# Side-chain chemistry at an antibody interface with a lipocalin-like protein

A surface that mixes hydrophobic side chains, charged groups and exposed backbone poses a chemical problem: a binder must cover the nonpolar parts while compensating the polar ones for the water they lose. The target here, a lipocalin-like domain-containing protein from Hymenobacter, presents such a site, built mainly from β-strands.

Target sequence: MKTLLNTPLLAALLLAGTFAGCEKAGPEVAPAPSRTDLLTEKDWKLAAETVSPAFPTEEGELITDVFAYMPECDRDDLMHFDRAKTCALREGASQCASGPQQFAGTWAFEADDTILRTNLQTLGASSFNVLRLSETTLQLKGIRTIDGVDYTYVYTYAKQ

Starting antibody Fv: VH: EVKLVESGGGLVKPGGSLKLSCAASGFDFEDVWMSWVRQTPEKRLEWVVSISSTPTIDYLDSVKGRFTVSRDNARNILYLQMTSLRSEDTAMYFCARTDGGLFVIEPDDDVWGAGTSVTVSS VL: DVLMTQTPLSLPVSLGDQASISCRSSQTLLYRIGITFLDWFLQKPGQSPKLLIYKASNRASGVPDRFSGSGSGTDFTLKISRVEAEDLGVYYCFQSLYNPNTFGGGTKLEIK

Predicted structure:
Amino acid sequence: MKTLLNTPLLAALLLAGTFAGCEKAGPEVAPAPSRTDLLTEKDWKLAAETVSPAFPTEEGELITDVFAYMPECDRDDLMHFDRAKTCALREGASQCASGPQQFAGTWAFEADDTILRTNLQTLGASSFNVLRLSETTLQLKGIRTIDGVDYTYVYTYAKQ
Amino acid sequence: EVKLVESGGGLVKPGGSLKLSCAASGFDFEDVWMSWVRQTPEKRLEWVVSISSTPTIDYLDSVKGRFTVSRDNARNILYLQMTSLRSEDTAMYFCARTDGGLFVIEPDDDVWGAGTSVTVSS
Amino acid sequence: DVLMTQTPLSLPVSLGDQASISCRSSQTLLYRIGITFLDWFLQKPGQSPKLLIYKASNRASGVPDRFSGSGSGTDFTLKISRVEAEDLGVYYCFQSLYNPNTFGGGTKLEIK
Repeated sequence: MKTLLNTPLLAALLLAGTFAGCEKAGPEVAPAPSRTDLLTEKDWKLAAETVSPAFPTEEGELITDVFAYMPECDRDDLMHFDRAKTCALREGASQCASGPQQFAGTWAFEADDTILRTNLQTLGASSFNVLRLSETTLQLKGIRTIDGVDYTYVYTYAKQ
Repeated sequence: EVKLVESGGGLVKPGGSLKLSCAASGFDFEDVWMSWVRQTPEKRLEWVVSISSTPTIDYLDSVKGRFTVSRDNARNILYLQMTSLRSEDTAMYFCARTDGGLFVIEPDDDVWGAGTSVTVSS
Repeated sequence: DVLMTQTPLSLPVSLGDQASISCRSSQTLLYRIGITFLDWFLQKPGQSPKLLIYKASNRASGVPDRFSGSGSGTDFTLKISRVEAEDLGVYYCFQSLYNPNTFGGGTKLEIK
């Protein structure tokens, strides 16, 4: 162990017995966080959004990188989830147009925590496949049908 | 069968009070947003108030402080307590559930009740 | 408040005609990419309003394919390809993106 190799404490042959006792008295290890713990700990900031197949914009451009296309004021959205099963989507400091600055709602995990369901004011009920949920990243996949075409959206959020 | 049935309407003088009820059946009432919508005698439609399950409540500005929405999720009843009623509150009051989720395969149909009539007149 | 302007106020038709109803909003109803918070309702005589079209172009369950919605941003159209007697009544557009949510003034579809 590097700590033992760094031994200004080895003035202590008397510490050999206490050395064994000190190694027993390590701090209590906290349990690994649950998926609910990970989801509800901090805010989540949108970092990426993609669509497949390529989506035709109103201008006729075919895009797959929705995040790069959207105005800067849409790029700073924050999601927050509470243990009480409430959630909110908040627009950040930059706000694109007049309208609600926050959409409040509810959430639930389903299907052994592989599905995240939300029901947000105005935006309505949505179901997402949870592709990734870690200490740093929340990645969600949703499907939306527009003009008879199924578009897959993938949202990537960074924990704040 | 999904159903919404309003009751509690009537004739009332200005400054009076009424409490409307909406009995819901055939769906998971506690998981949805519920609303009151009114139709004036001129056939204009106005969204009056929405309430979530938690609740989050959004009122039309002209009714704030006079109307109070509440819900009883155990009994599947939506309420609208109206006070300080004015002649412009005269309308047919509808209870409604609307749900057009963004990331679902098929949205649920809207459900509206048949309405209950409120007349505010001297 | 977002103003929703419908034209015409009254639309007399013969059965079998095509009908077209306009709705214009004072603010864009487009949320992000591809989501337009514009709905159409039909109120038949003596009935409550019923959803016809949601999110500008999607038919509600059980709505015949002779109904179609189109438009984006601020300009929207409801079309009926062949008017039937059951289609008569008052049509309302509705926006749900901004508080307060607001309806158009209505368009009465009636027989000539």

HC and LC denote the binder's heavy and light chains, each numbered sequentially. Nothing here is measured; all structures and binding effects are computational predictions. Each variant is made from and compared with the working design, the best so far.

## LC Tyr31Glu

LC Tyr31 rests against target Phe103 and Leu123. The CDR-L1 mutation Tyr31Glu is predicted to weaken binding greatly. No reliable bound structure emerges, probably because a carboxylate is a poor substitute for a ring on this hydrophobic patch.

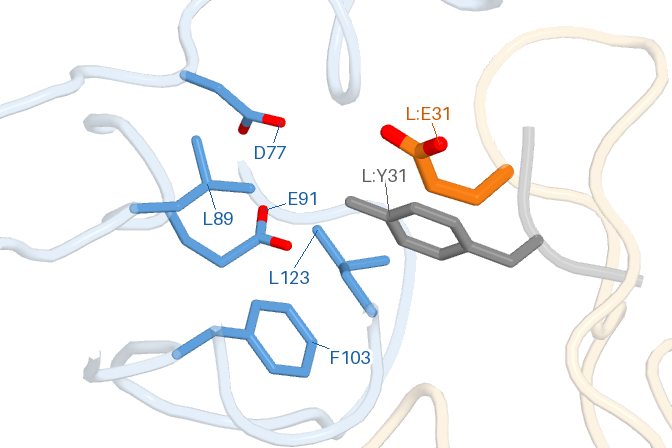
LC Tyr31Glu near target Phe103 and Leu123, with the old side chain gray, the new one orange and target residues blue. These views use one predicted model apiece and draw its polar contacts as dashes; only those that persist from model to model count as bonds in the text.

## HC Ser53Gly + LC Leu97Val

HC Ser53 grazes target Thr106, and LC Leu97 grazes target Pro100 and Thr122. For this variant, the predicted result is a loss of binding relative to the working design. Its placement is uncertain, and such faint original contacts do not explain the loss.

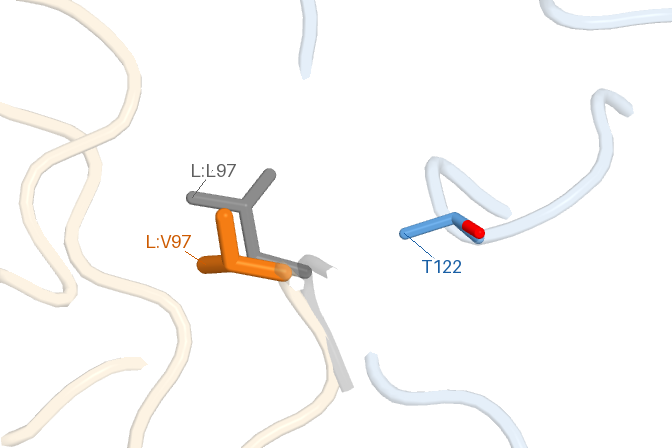
LC Leu97Val beside target Thr122.

## HC Val32Asn + LC Ile35Val

HC Val32 just reaches target Asn119, while LC Ile35 lies against target Arg144. The variant is expected to bind about as well and is not kept. Both contacts persist, suggesting tolerance, and the LC Ser96 backbone gains a hydrogen bond to target Thr122.

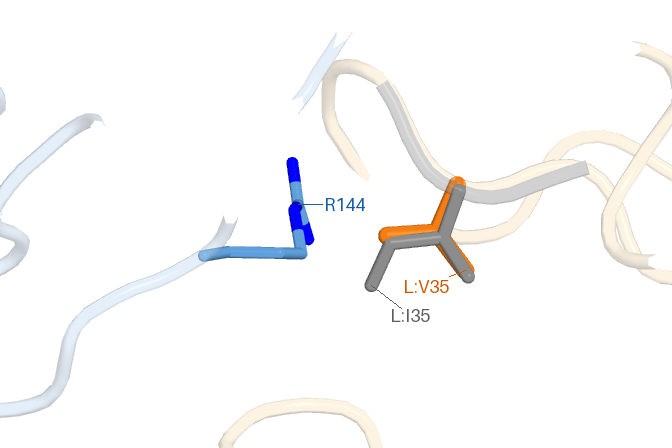
LC Ile35Val beside target Arg144.

## HC Gly100Glu + LC Tyr31Gly

HC Gly100 brushes target Leu123, which LC Tyr31 covers along with target Phe103. These CDR-H3 and CDR-L1 mutations are predicted to weaken binding greatly. The complex cannot be modelled confidently. Losing the ring may suffice to explain this, although the glutamate could contribute.

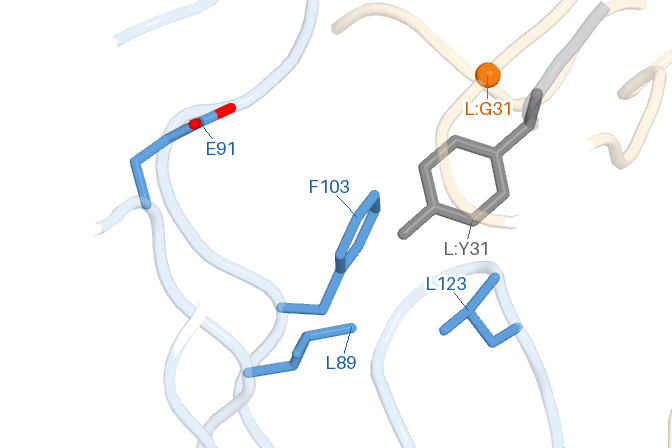
LC Tyr31Gly near target Phe103 and Leu123.

## LC Tyr31Asp + LC Ile33Gly

LC Tyr31 covers target Phe103 and Leu123; LC Ile33 meets target Phe55, Val66 and Tyr69, its backbone hydrogen-bonding to target Arg144. The computed result is a large loss of binding. No dependable geometry is found, plausibly because both hydrophobic patches lose their partners.

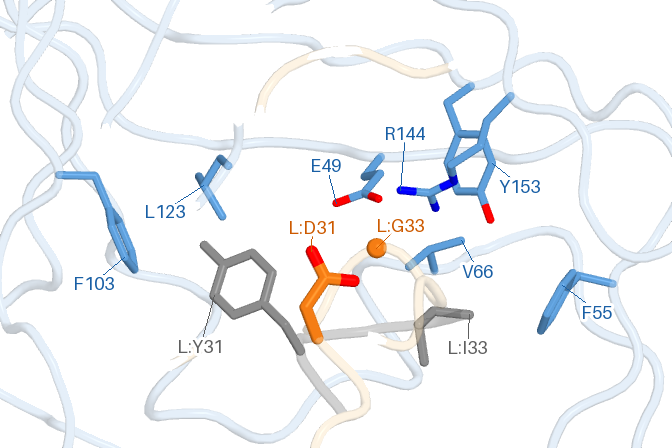
LC Tyr31Asp + LC Ile33Gly, overlaid on the earlier design's pose, with target Phe55, Val66, Phe103 and Leu123.

## HC Thr54Tyr + LC Ile33Trp

HC Thr54 sits on target Thr86 and Thr106, and LC Ile33 on the patch around target Val66. The variant is predicted to bind far worse. Its bound arrangement is unresolved; either new ring may be too bulky.

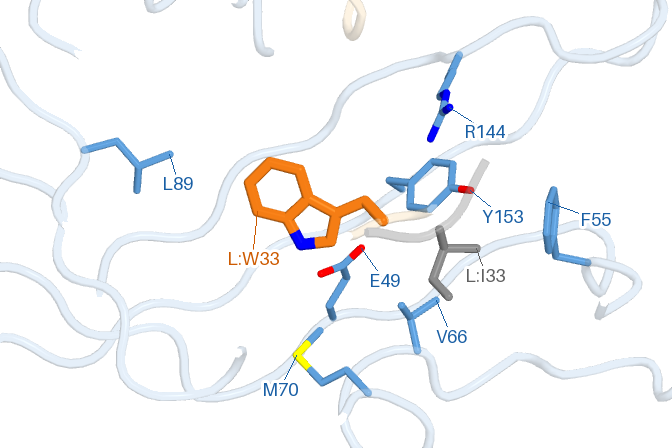
LC Ile33Trp among target Phe55, Val66 and Met70.

## HC Val104Arg + LC Ser96Thr

HC Val104 lightly contacts target Ala125 and Ile143, as LC Ser96 does target Thr122. These CDR3 mutations leave predicted binding about as it is and are not retained. Arginine only skims target Ile143 and threonine target Thr122, so neither appears to add much.

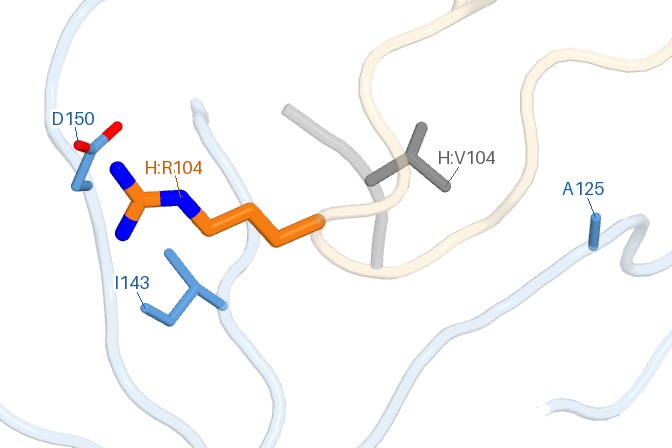
HC Val104Arg near target Ala125, Ile143 and Asp150.

## LC Leu97Thr

LC Leu97 makes marginal contact with target Pro100 and Thr122. With threonine there, the modelled result is a large loss of binding. No trustworthy structure is available to explain it. Like the earlier valine, threonine is β-branched and might disturb the loop's conformation.

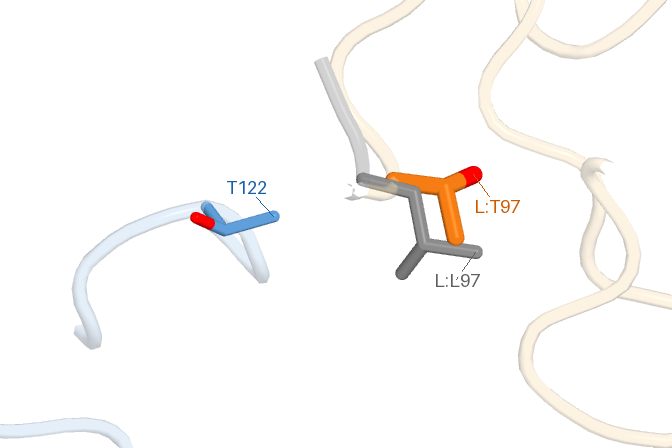
LC Leu97Thr beside target Thr122.

## HC Val104Asn + LC Asn101Tyr

HC Val104 grazes target Ala125 and Ile143, while LC Asn101 has no persistent target contact. The variant is predicted to bind far better and becomes the working design.

HC Asn104 hydrogen-bonds to the backbone of target Ser127 and Ile143, and LC Tyr101 lies against target Thr122. HC Gly100 gains a backbone bond with target Ala125, although HC Asp58 loses its bond to target Gln121. A short amide, able to donate and accept hydrogen bonds, plausibly suits these strands better than valine or arginine, but the two mutations' contributions cannot be separated.

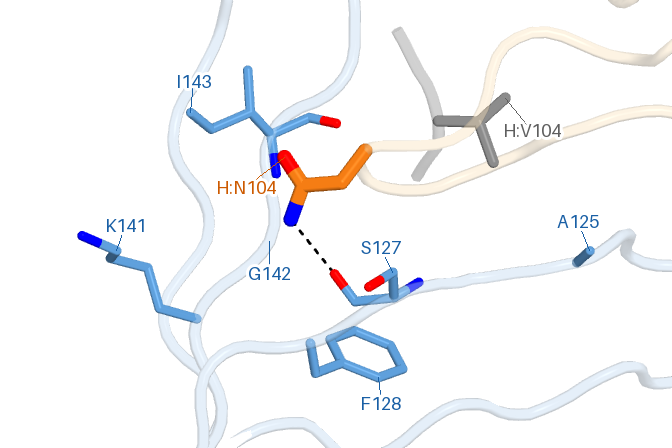
HC Val104Asn with target Ser127, Gly142 and Ile143.

## HC Asp109Glu + LC Ile35Asp

HC Asp109 makes no lasting target contact; LC Ile35 now touches target Leu123 and Arg144. These loop mutations are predicted to weaken binding. LC Asp35 forms a salt bridge with target Arg144, but that arginine loses its bond to the LC Gly34 backbone and lies near the like-charged LC Lys55. The ion pair may not repay these costs and the lost packing.

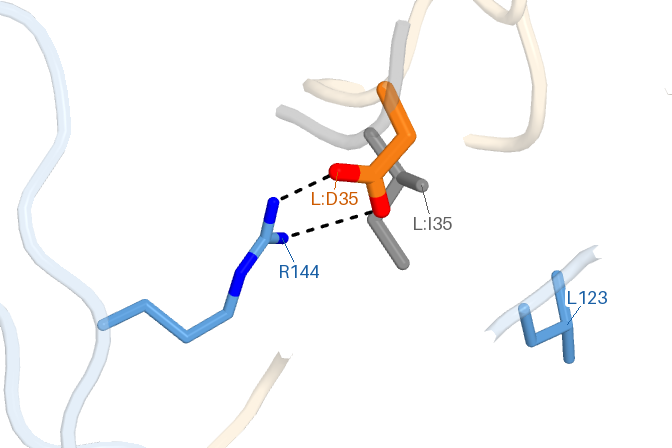
LC Ile35Asp with target Leu123 and Arg144.

## LC Phe37Trp

LC Phe37 contacts target Phe103, Thr122 and Leu123. For the tryptophan variant, the computed result is a large loss of binding. The new ring misses target Phe103, while HC Gly100 and HC Phe103 lose hydrogen bonds to target Ala125 and Ser126, respectively. The larger indole probably displaces CDR-H3.

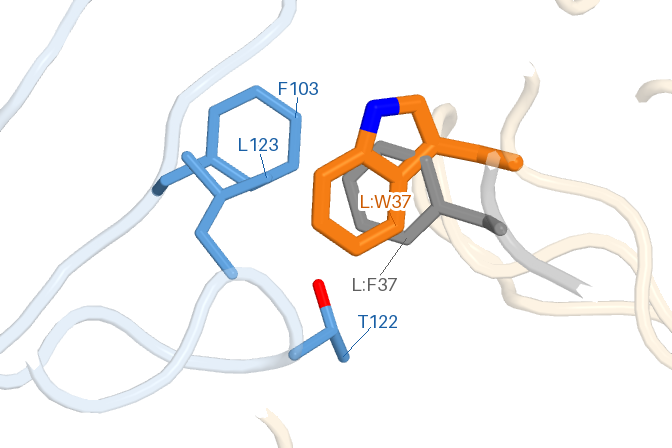
LC Phe37Trp with target Phe103, Thr122 and Leu123.

## LC Ser57Phe + LC Ser96Gln

LC Ser57 hydrogen-bonds to the backbone of target Asp147; LC Ser96 holds target Thr122 through packing and a backbone bond. The variant is expected to bind better and is carried forward. LC Phe57 trades the hydrogen bond for contact with target Ile146, LC Gln96 preserves the serine's interactions, and LC Asn58 gains a bond to target Arg144. Covering the isoleucine may help, though neither mutation is tested alone.

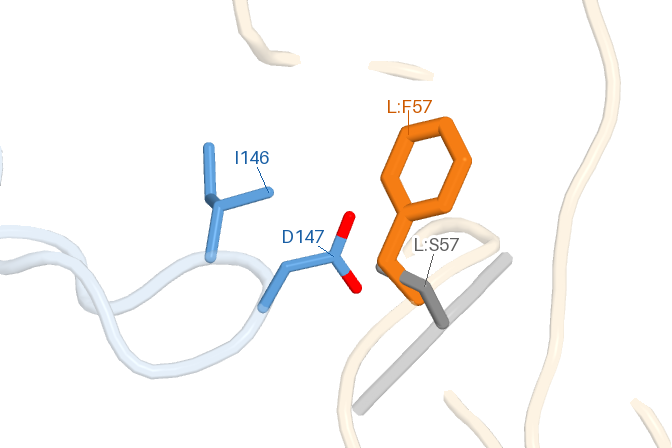
LC Ser57Phe beside target Ile146 and Asp147.

## LC Gly34His

LC Gly34 offers only a backbone hydrogen bond to target Arg144. The CDR-L1 mutation Gly34His is predicted to strengthen binding and joins the working design. Histidine keeps that bond, adds others to target Glu49, Arg144 and Tyr155, and nestles against target Phe55 and Tyr153. A polar ring seems well matched to these aromatic and charged surroundings.

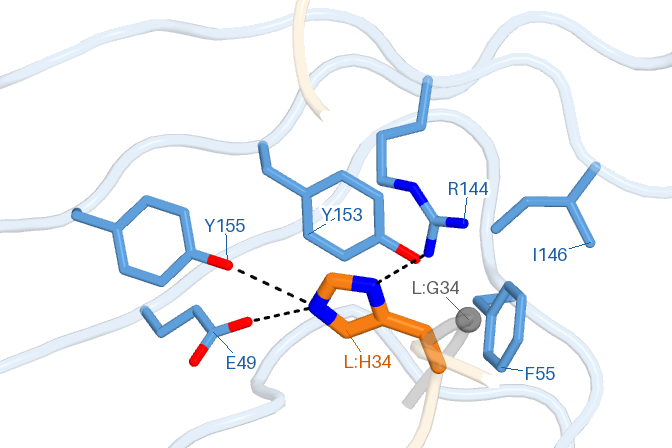
LC Gly34His among target Glu49, Phe55, Arg144, Tyr153 and Tyr155.

## HC Leu102Phe + LC Phe37Trp

HC Leu102 touches target Leu123 and Arg144 and pairs backbones with target Ala125; LC Phe37 meets target Phe103 and Leu123. The predicted result is a large loss of binding. HC Phe102 retains only the backbone bond, and LC Arg32 loses salt bridges to target Asp74 and Glu91. Since the tryptophan is costly alone, the phenylalanine's share is uncertain.

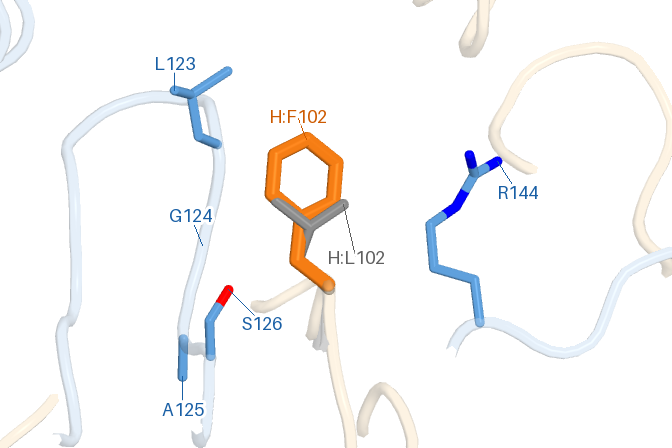
HC Leu102Phe with target Leu123, Ala125 and Arg144.

## HC Ser50Ala + HC Leu102Gly

HC Ser50 brushes target Gln121, and HC Leu102 spans target Leu123 and Arg144. The variant is modelled to bind far worse. Alanine makes no stable contact, glycine keeps only the backbone bond to target Ala125, and HC Gly100 loses its own bond there. Removing leucine probably leaves a gap and loosens the loop.

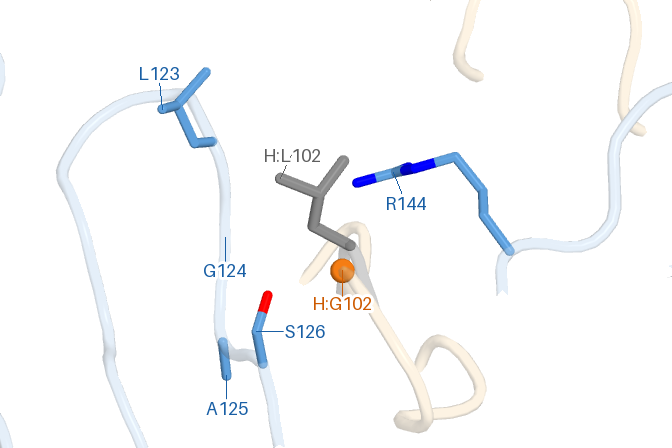
HC Leu102Gly with target Leu123, Ala125 and Arg144.

## HC Thr54Gly + LC Ile33Tyr

HC Thr54 now contacts target Thr86 and Gly105, and LC Ile33 target Phe55, Val66, Tyr69 and Met70. These CDR-H2 and CDR-L1 mutations are predicted to weaken binding. LC Tyr33 hydrogen-bonds to target Glu49 in place of LC His34 and misses target Tyr69 and Met70, while HC Gly54 scarcely reaches target Thr106. Either change could be responsible.

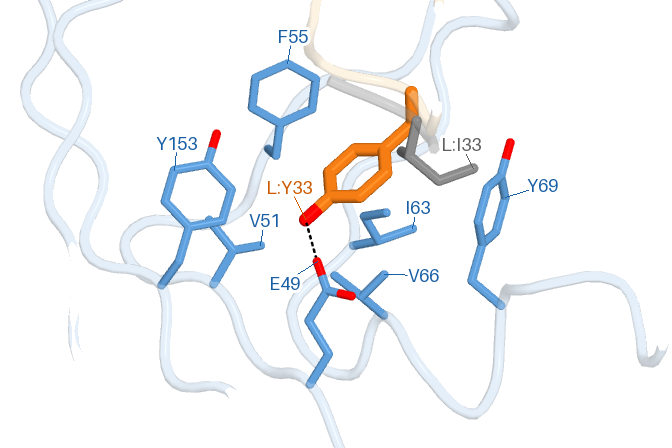
LC Ile33Tyr among target Glu49, Phe55, Val66 and Tyr69.

## LC His34Phe + LC Ile35Asp

LC His34 hydrogen-bonds to target Glu49, Arg144 and Tyr155, and LC Ile35 rests on target Leu123. The computed result is a large loss of binding. Phenylalanine retains aromatic packing without the hydrogen bonds, and aspartate again pairs with target Arg144. The loss exceeds that of the earlier Ile35Asp variant, hinting that histidine's polarity matters.

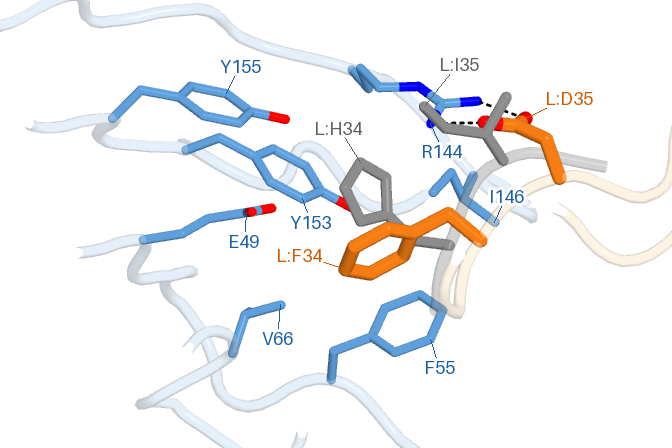
LC His34Phe + LC Ile35Asp with target Glu49, Phe55, Arg144 and Tyr155.

## The resulting design and the target's preferences

The best design overall carries HC Val104Asn + LC Gly34His + LC Ser57Phe + LC Ser96Gln + LC Asn101Tyr. It is predicted to bind far better than the starting Fv, with a confidently modelled interface.

Final sequence: VH: EVKLVESGGGLVKPGGSLKLSCAASGFDFEDVWMSWVRQTPEKRLEWVVSISSTPTIDYLDSVKGRFTVSRDNARNILYLQMTSLRSEDTAMYFCARTDGGLFNIEPDDDVWGAGTSVTVSS VL: DVLMTQTPLSLPVSLGDQASISCRSSQTLLYRIHITFLDWFLQKPGQSPKLLIYKAFNRASGVPDRFSGSGSGTDFTLKISRVEAEDLGVYYCFQQLYNPYTFGGGTKLEIK

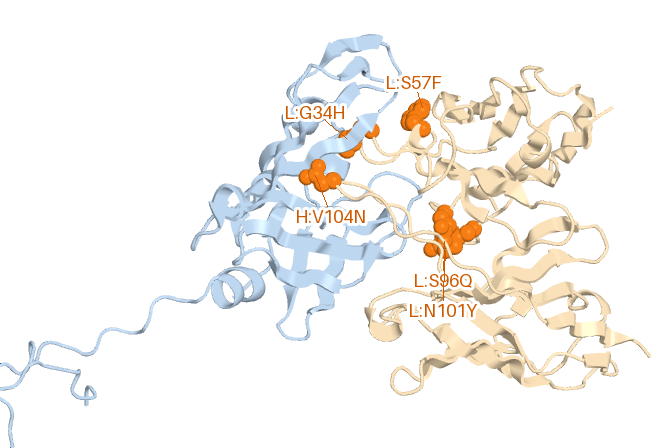
The whole final complex, with the target pale blue, the binder pale orange and side chains that differ from the start as orange spheres.

The predictions favor an interface carried by CDR-H3 and CDR-L1. In CDR-H3, hydrophobic HC Leu102 and HC Phe103 combine packing with backbone bonds to the target's strands, beside a short amide at HC 104. In CDR-L1, LC Tyr31 and LC Phe37 cover target Phe103 and Leu123, aliphatic LC Ile33 meets the patch around target Val66, cationic LC Arg32 pairs with target Asp74, Asp77 and Glu91, and LC His34 supplies a hydrogen-bonding ring. Leucine is preferred at LC 97, while aromatics at LC 57 and LC 101, like HC Asn104 and LC Gln96, are supported only as members of pairs.

The predictions disfavor removing the ring at LC 31, enlarging LC 37 to tryptophan and placing threonine at LC 97. With less certainty, because the evidence comes from paired mutations, they also argue against aspartate at LC 35, phenylalanine at LC 34, and either glycine or bulky rings at LC 33 and HC 102.